Changing a nanobody against an antibiotic biosynthesis monooxygenase

The target, an antibiotic biosynthesis monooxygenase from Actinomycetota (possibly a single domain): MSLVVVAHIRAKEGQEAALEEALSALVLASHDEEGCIAYALHRNVEDPRDFSTVEQWASPEAIGAHFETDHLQAVLARAEELLDGAPDIRTYAAIPVGGEKGAL

The starting nanobody, numbered sequentially like the target: QVQLQESGGGLVQAGGSLRLSCAASGSKLSHLTMGWYRQAPGKQRELVAVIFYGLTEYADSVKGRFTISRDNAKNTVYLQMDSLRPEDTAVYYCNAEDLVYGNPHYWGQGTQVTVSS

Predicted starting complex, target first:
Amino acid sequence: MSLVVVAHIRAKEGQEAALEEALSALVLASHDEEGCIAYALHRNVEDPRDFSTVEQWASPEAIGAHFETDHLQAVLARAEELLDGAPDIRTYAAIPVGGEKGAL
Amino acid sequence: QVQLQESGGGLVQAGGSLRLSCAASGSKLSHLTMGWYRQAPGKQRELVAVIFYGLTEYADSVKGRFTISRDNAKNTVYLQMDSLRPEDTAVYYCNAEDLVYGNPHYWGQGTQVTVSS
């Protein structure tokens, strides 16, 4: 059963470009993880400090493995430099409604 | 599934220090957001401190006096409480939010801190 993770990540003022660069590298590396089905990065249209990821993982074990990767740990090691507070990270199971348009 | 065990509470004079420990089992700290909450008699439980990797956040009433930290090798989170005041008297609870398994919160049974004048 696949899981969806939504993260909201806020850059420190002045760190927006650096955070985007770090998150972009994280996304590319995460695509290589066996359990990663999708990993997409977004920027809030009105607030350049506010980013989100929408991710899909094969299992909770895949999410756990993701937390142990060098590429995620490298970003987390820079959290005090880049982030304004802890990210809001939430995990969901799909409620399938409406066929293809209700699916990720 | 995550179990939390607090220790280090006790009676201390105003101006003194205590260090609380919270040992986690059933998950790694790398998968958890950890925190300390407190509840004084007749009051609602309130956030004291939270830690996520190198990021910390504190209630205004404890900033500069309390420090949250973690030791991944021991799977343990600490609350160093300095310059204690009678108003800090409360039961202190450790909290873990599991980021891998749908964000459930787990609580310890609490440890009493009593600060005498």

Every structure and every effect on binding described here comes from computation rather than experiment.

Variant 1. The binder's V100, in CDR3, packs against the target's P60, I63, G64 and F67. What does V to P at position 100 do? Prediction: Computed binding falls sharply, so the starting design remains the baseline. The proline touches only I63. In this setting, its rigid ring seems to leave most of that helical patch uncovered.

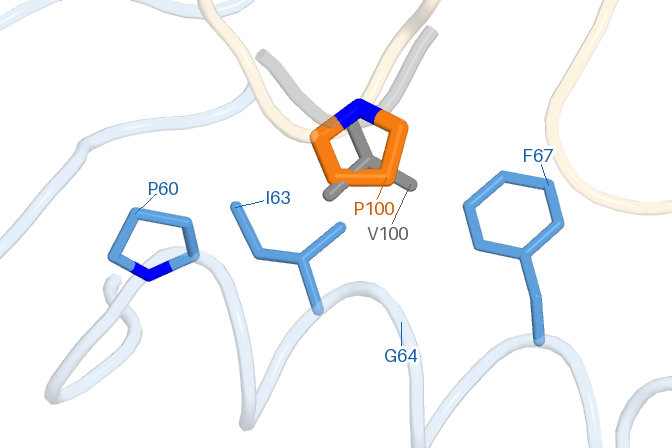
V to P at position 100 beside target P60, I63, G64 and F67, with the old side chain gray, the new one orange and target residues blue. Here and below, any dashes link polar atoms that lie close in one sampled model; the text goes by what most predictions agree on, which may be fewer bonds.

Variant 2. In CDR2, Y53 hydrogen-bonds to target Q73 and lies against L76, G54 grazes E80, and L55 contacts A79, L83, G85 and A86. What follows from Y to S at position 53, G to V at 54 and L to V at 55? Prediction: Computed binding holds about level, and the baseline stays. S53 keeps both contacts, V54 brushes L76 and A77, and V55 retains A79 and A86. The binder's F52 trades A86 and P87 for F67 and I89, so gains and losses may cancel.

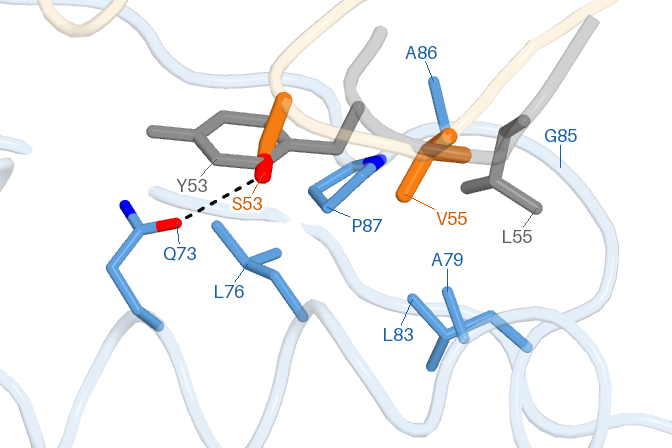
L to V at position 55 and Y to S at 53, with target Q73, L76, A79 and A86.

Variant 3. How does Y to S at position 53 fare alone, replacing the tyrosine that meets target Q73 and L76? Prediction: It is expected to hurt and is dropped. Serine still touches L76 but loses the Q73 hydrogen bond. That bond survived in variant 2, suggesting that this short side chain depends on its neighbors for placement.

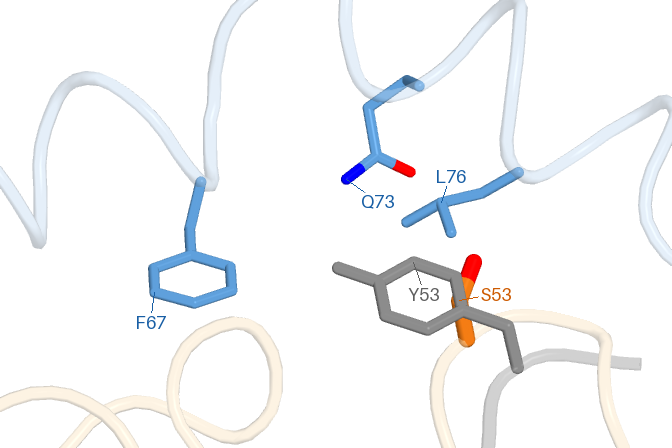
Y to S at position 53, with target F67, Q73 and L76.

Variant 4. H31, in CDR1, rests on target G64 and F67 and hydrogen-bonds to E68 and the G64 backbone. What comes of H to Y at position 31? Prediction: Computed binding is essentially unchanged, as is the baseline. Tyrosine gives up G64 but packs against F67 and E68 and keeps a hydrogen bond to E68. The binder's K28 gains a salt bridge to E68 as S30 loses its bond there, apparently an even exchange.

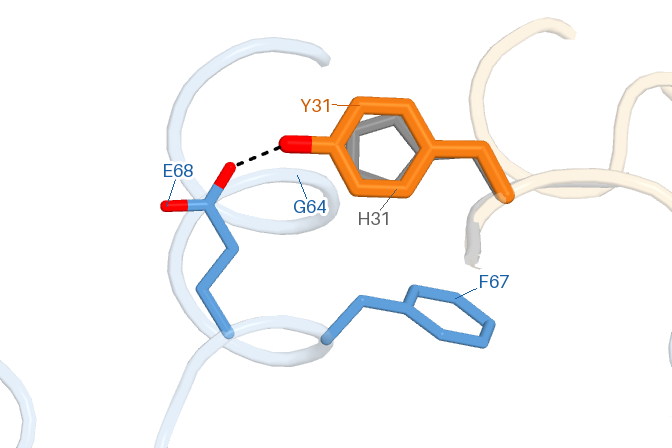
H to Y at position 31, with target G64, F67 and E68.

Variant 5. The binder's K28 and G54 only graze target E68 and E80, respectively, while L99 packs against F67 and bonds through its backbone to T91. What about K to H at position 28, G to H at 54 and L to I at 99? Prediction: The trio is expected to hurt badly and is discarded. H28 has no steady contact, H54 settles against L76, A77 and E80, and I99 adds I89. However, the binder's H31 loses both hydrogen bonds and F52 leaves L76. Those losses may outweigh the gains, though no single change can be blamed.

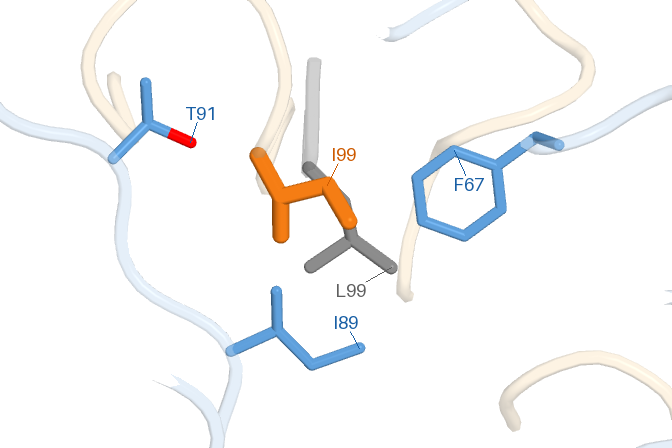
L to I at position 99, with target F67, I89 and T91.

Variant 6. H31 meets target G64, F67 and E68, Y53 meets Q73 and L76, and N103 lies against R90 while hydrogen-bonding to the backbone of I89 and T91. What happens with H to N at position 31, Y to Q at 53 and N to S at 103? Prediction: Computed binding goes down, and the baseline stands. The binder shifts, with N31 bonding to Q73 and Q53 resting on L76 and A79. S103 merely brushes I89, perhaps because serine is too short to bridge the strand's backbone groups.

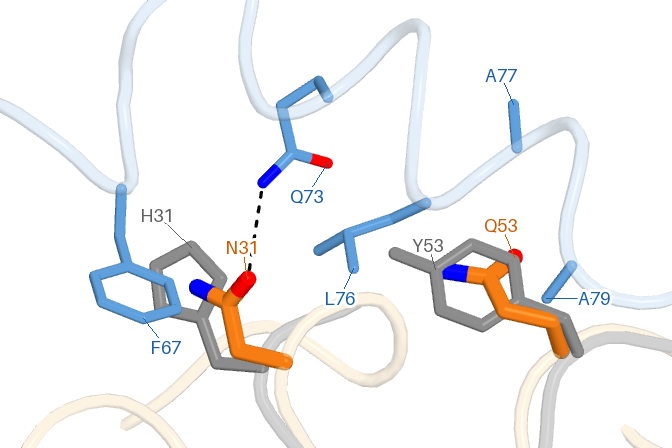
H to N at position 31 and Y to Q at 53, with target F67, Q73 and L76 and the old binder overlaid on the new pose.

Variant 7. L99 contacts target F67 and T91. What is the effect of L to V at position 99? Prediction: This change is expected to hurt, so leucine stays. Valine still touches F67, but the backbone bond to T91 passes to the binder's V100, H31 loses its hydrogen bonds and F52 leaves L76. The shorter side chain may seat the loop differently.

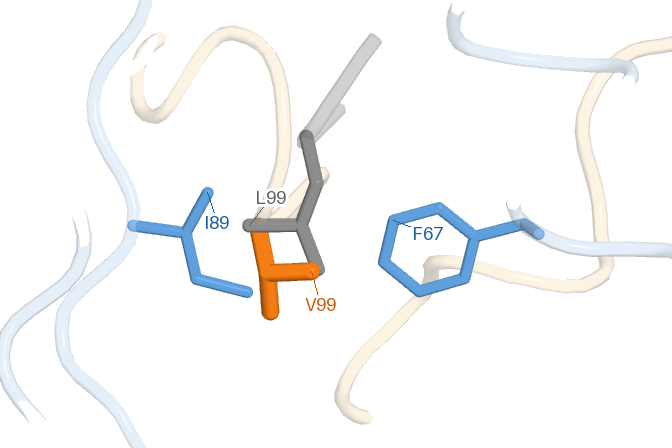
L to V at position 99, with target F67 and I89.

Variant 8. L55 lies against target A79, L83, G85 and A86. What does L to V at position 55 do by itself? Prediction: Computed binding goes up, and this becomes the baseline. Valine keeps all but A86. The binder's F52 gains I89, and E57 reaches G85 and hydrogen-bonds to the A86 backbone, although H31 loses its bond to G64. A smaller hydrophobic residue probably lets CDR2 sit closer to the target loop.

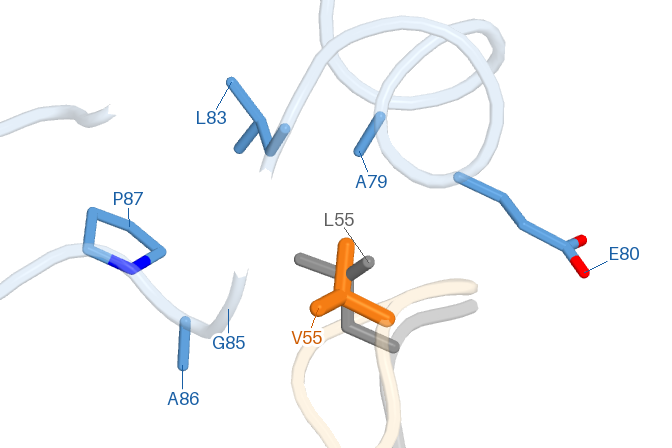
L to V at position 55, with target A79, L83, G85 and A86.

Variant 9. The binder's G54 makes only glancing contact with target E80. How does G to S at position 54 compare? Prediction: It is expected to make little difference and is not kept. Serine adds a hydrogen bond to the E80 backbone, which may do little more than replace a bond to water.

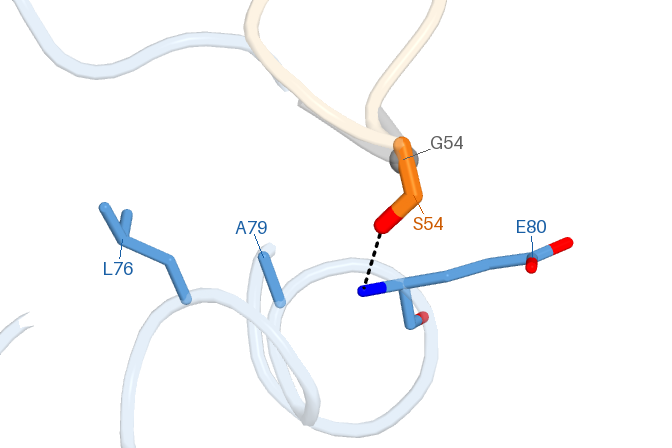
G to S at position 54, with target L76, A79 and E80.

Variant 10. In the current baseline, L99 packs against target F67 and I89. What follows from L to D at position 99? Prediction: Computed binding drops steeply, and leucine remains. Aspartate hardly reaches I89 and loses F67, while the binder's S30 and Y53 lose hydrogen bonds. A charged group is likely a poor match for these two nonpolar side chains.

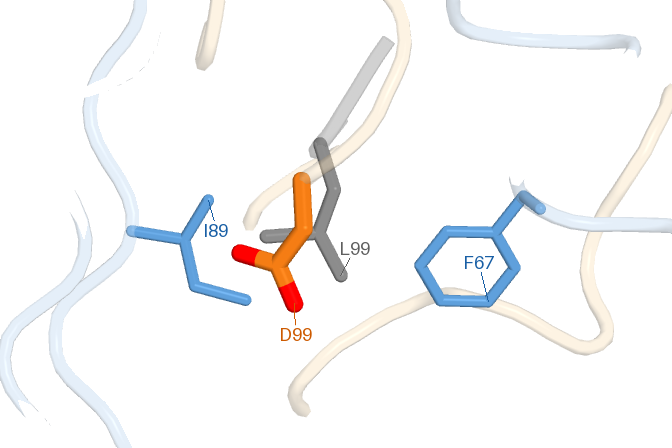
L to D at position 99, with target F67 and I89.

Variant 11. S30 hydrogen-bonds to target E68, Y53 meets Q73 and L76, and V100 covers I63, G64 and F67. What results from S to Q at position 30, Y to S at 53 and V to P at 100? Prediction: The set is expected to hurt greatly and is dropped. Q30 only skims G64 and F67, S53 bonds to the L76 backbone instead of Q73, and P100 touches just G64. Thin coverage of the helix may contribute, as in variant 1.

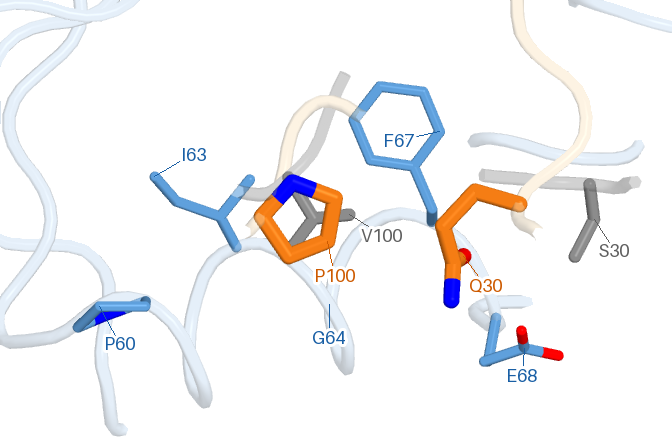
V to P at position 100 and S to Q at 30, with target I63, G64, F67 and E68.

Variant 12. Y53 again starts on target Q73 and L76, L99 on F67 and I89, and V100 on I63, G64 and F67. What about Y to S at position 53, L to I at 99 and V to P at 100? Prediction: Together they are expected to help, and all three join V55 in the baseline. S53 bonds to Q73, I99 keeps its packing and adds a backbone bond to T91, and P100 covers P60, I63 and F67. The binder's Y101 gains a hydrogen bond to E61, and H31 regains its bond to G64. Isoleucine may position the loop so that proline fits, but no variant isolates that pairing.

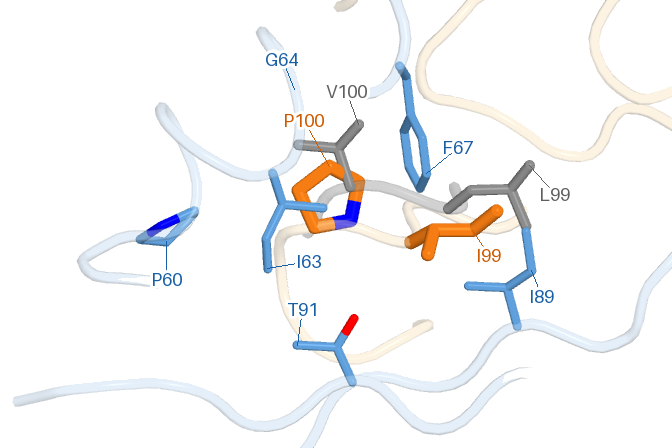
V to P at position 100 and L to I at 99, with target P60, I63, F67, I89 and T91.

Variant 13. E57 bonds to the target's A86 backbone, G102 grazes T91, and N103 holds the strand from I89 to T91. What comes of E to Q at position 57, G to H at 102 and N to A at 103? Prediction: Computed binding plunges, and the baseline stays. No reliable bound arrangement emerges, so there are no new contacts to read. Alanine cannot form asparagine's side-chain hydrogen bonds, which is one possible cause.

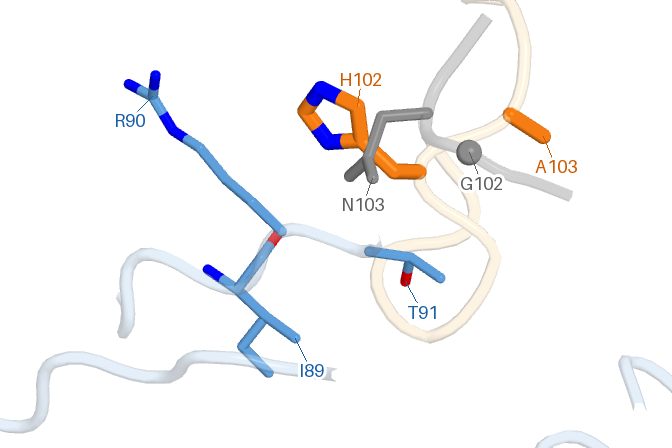
N to A at position 103 and G to H at 102, with target I89, R90 and T91.

Variant 14. G102 lightly touches target T91. What does G to K at position 102 do? Prediction: It is expected to hurt severely and is discarded. Lysine likewise only grazes T91, while the binder's H31 loses G64 and E68. The local contacts do not explain the drop, but the loop may need a backbone shape that glycine adopts easily.

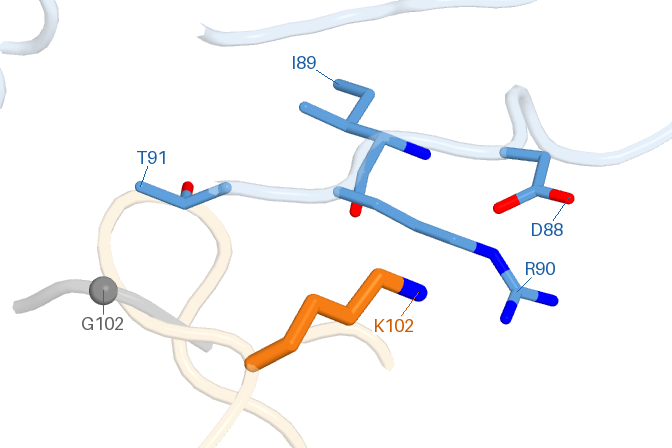
G to K at position 102, with target D88, I89, R90 and T91 and the old binder overlaid on the new pose.

Variant 15. H31 bonds to target G64 and E68, Y101 rests on P60 and bonds to E61, and G102 skims T91. What happens with H to Q at position 31, Y to F at 101 and G to T at 102? Prediction: Computed binding goes far down, and none is kept. Q31 touches only F67, and F101 keeps P60 but lacks the hydroxyl for E61. T102 gains a bond to the T91 backbone, seemingly too little to offset the lost ones.

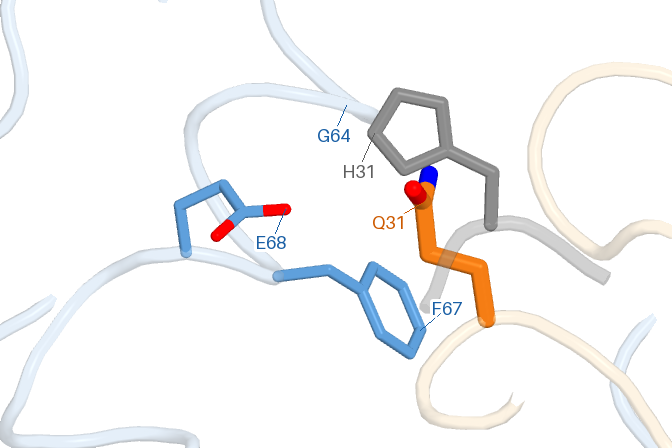
H to Q at position 31, with target G64, F67 and E68.

Variant 16. S53 hydrogen-bonds to target Q73. How does S to D at position 53 fare? Prediction: The change is expected to hurt substantially, so serine stays. Aspartate loses Q73 and lies against L76, probably a costly place for a negative charge.

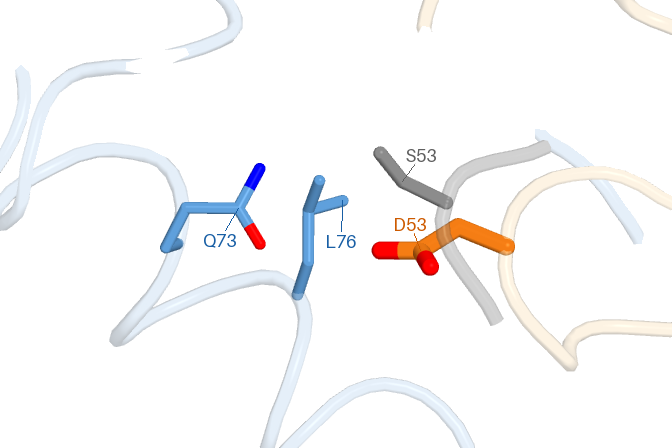
S to D at position 53, with target Q73 and L76.

The best design is variant 12, which carries S53, V55, I99 and P100. It has a confidently modelled interface and is predicted to bind far better than the start.

Its sequence: QVQLQESGGGLVQAGGSLRLSCAASGSKLSHLTMGWYRQAPGKQRELVAVIFSGVTEYADSVKGRFTISRDNAKNTVYLQMDSLRPEDTAVYYCNAEDIPYGNPHYWGQGTQVTVSS

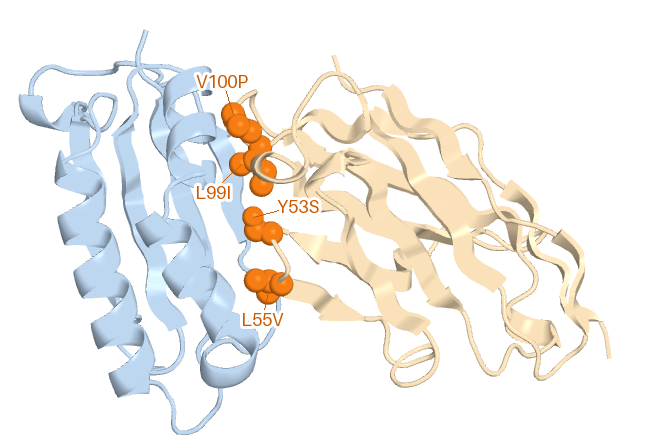
The final complex, with the target pale blue, the binder pale orange and side chains that differ from the start as orange spheres.

For this target, the predictions favor a nonpolar center. Binder F52 and I99 share target F67 and I89, P100 covers P60, I63 and F67, and a compact V55 fits against L76, A79 and A86. Proline at 100 and serine at 53 are favored only in combination with I99 and V55, since each hurts computed binding when introduced alone.

Around that center, the predictions favor well-placed polar groups: binder K28 and H31 toward target E68, S53 toward Q73, E57 toward the A86 backbone, Y101 toward E61, and N103 along the backbone of I89 and T91. Tyrosine appears tolerated at 31, as does serine at 54. The models argue against aspartate at 53 or 99 and against shortening 99 to valine. They also favor keeping G102 and N103, although N103 is only ever replaced alongside other changes.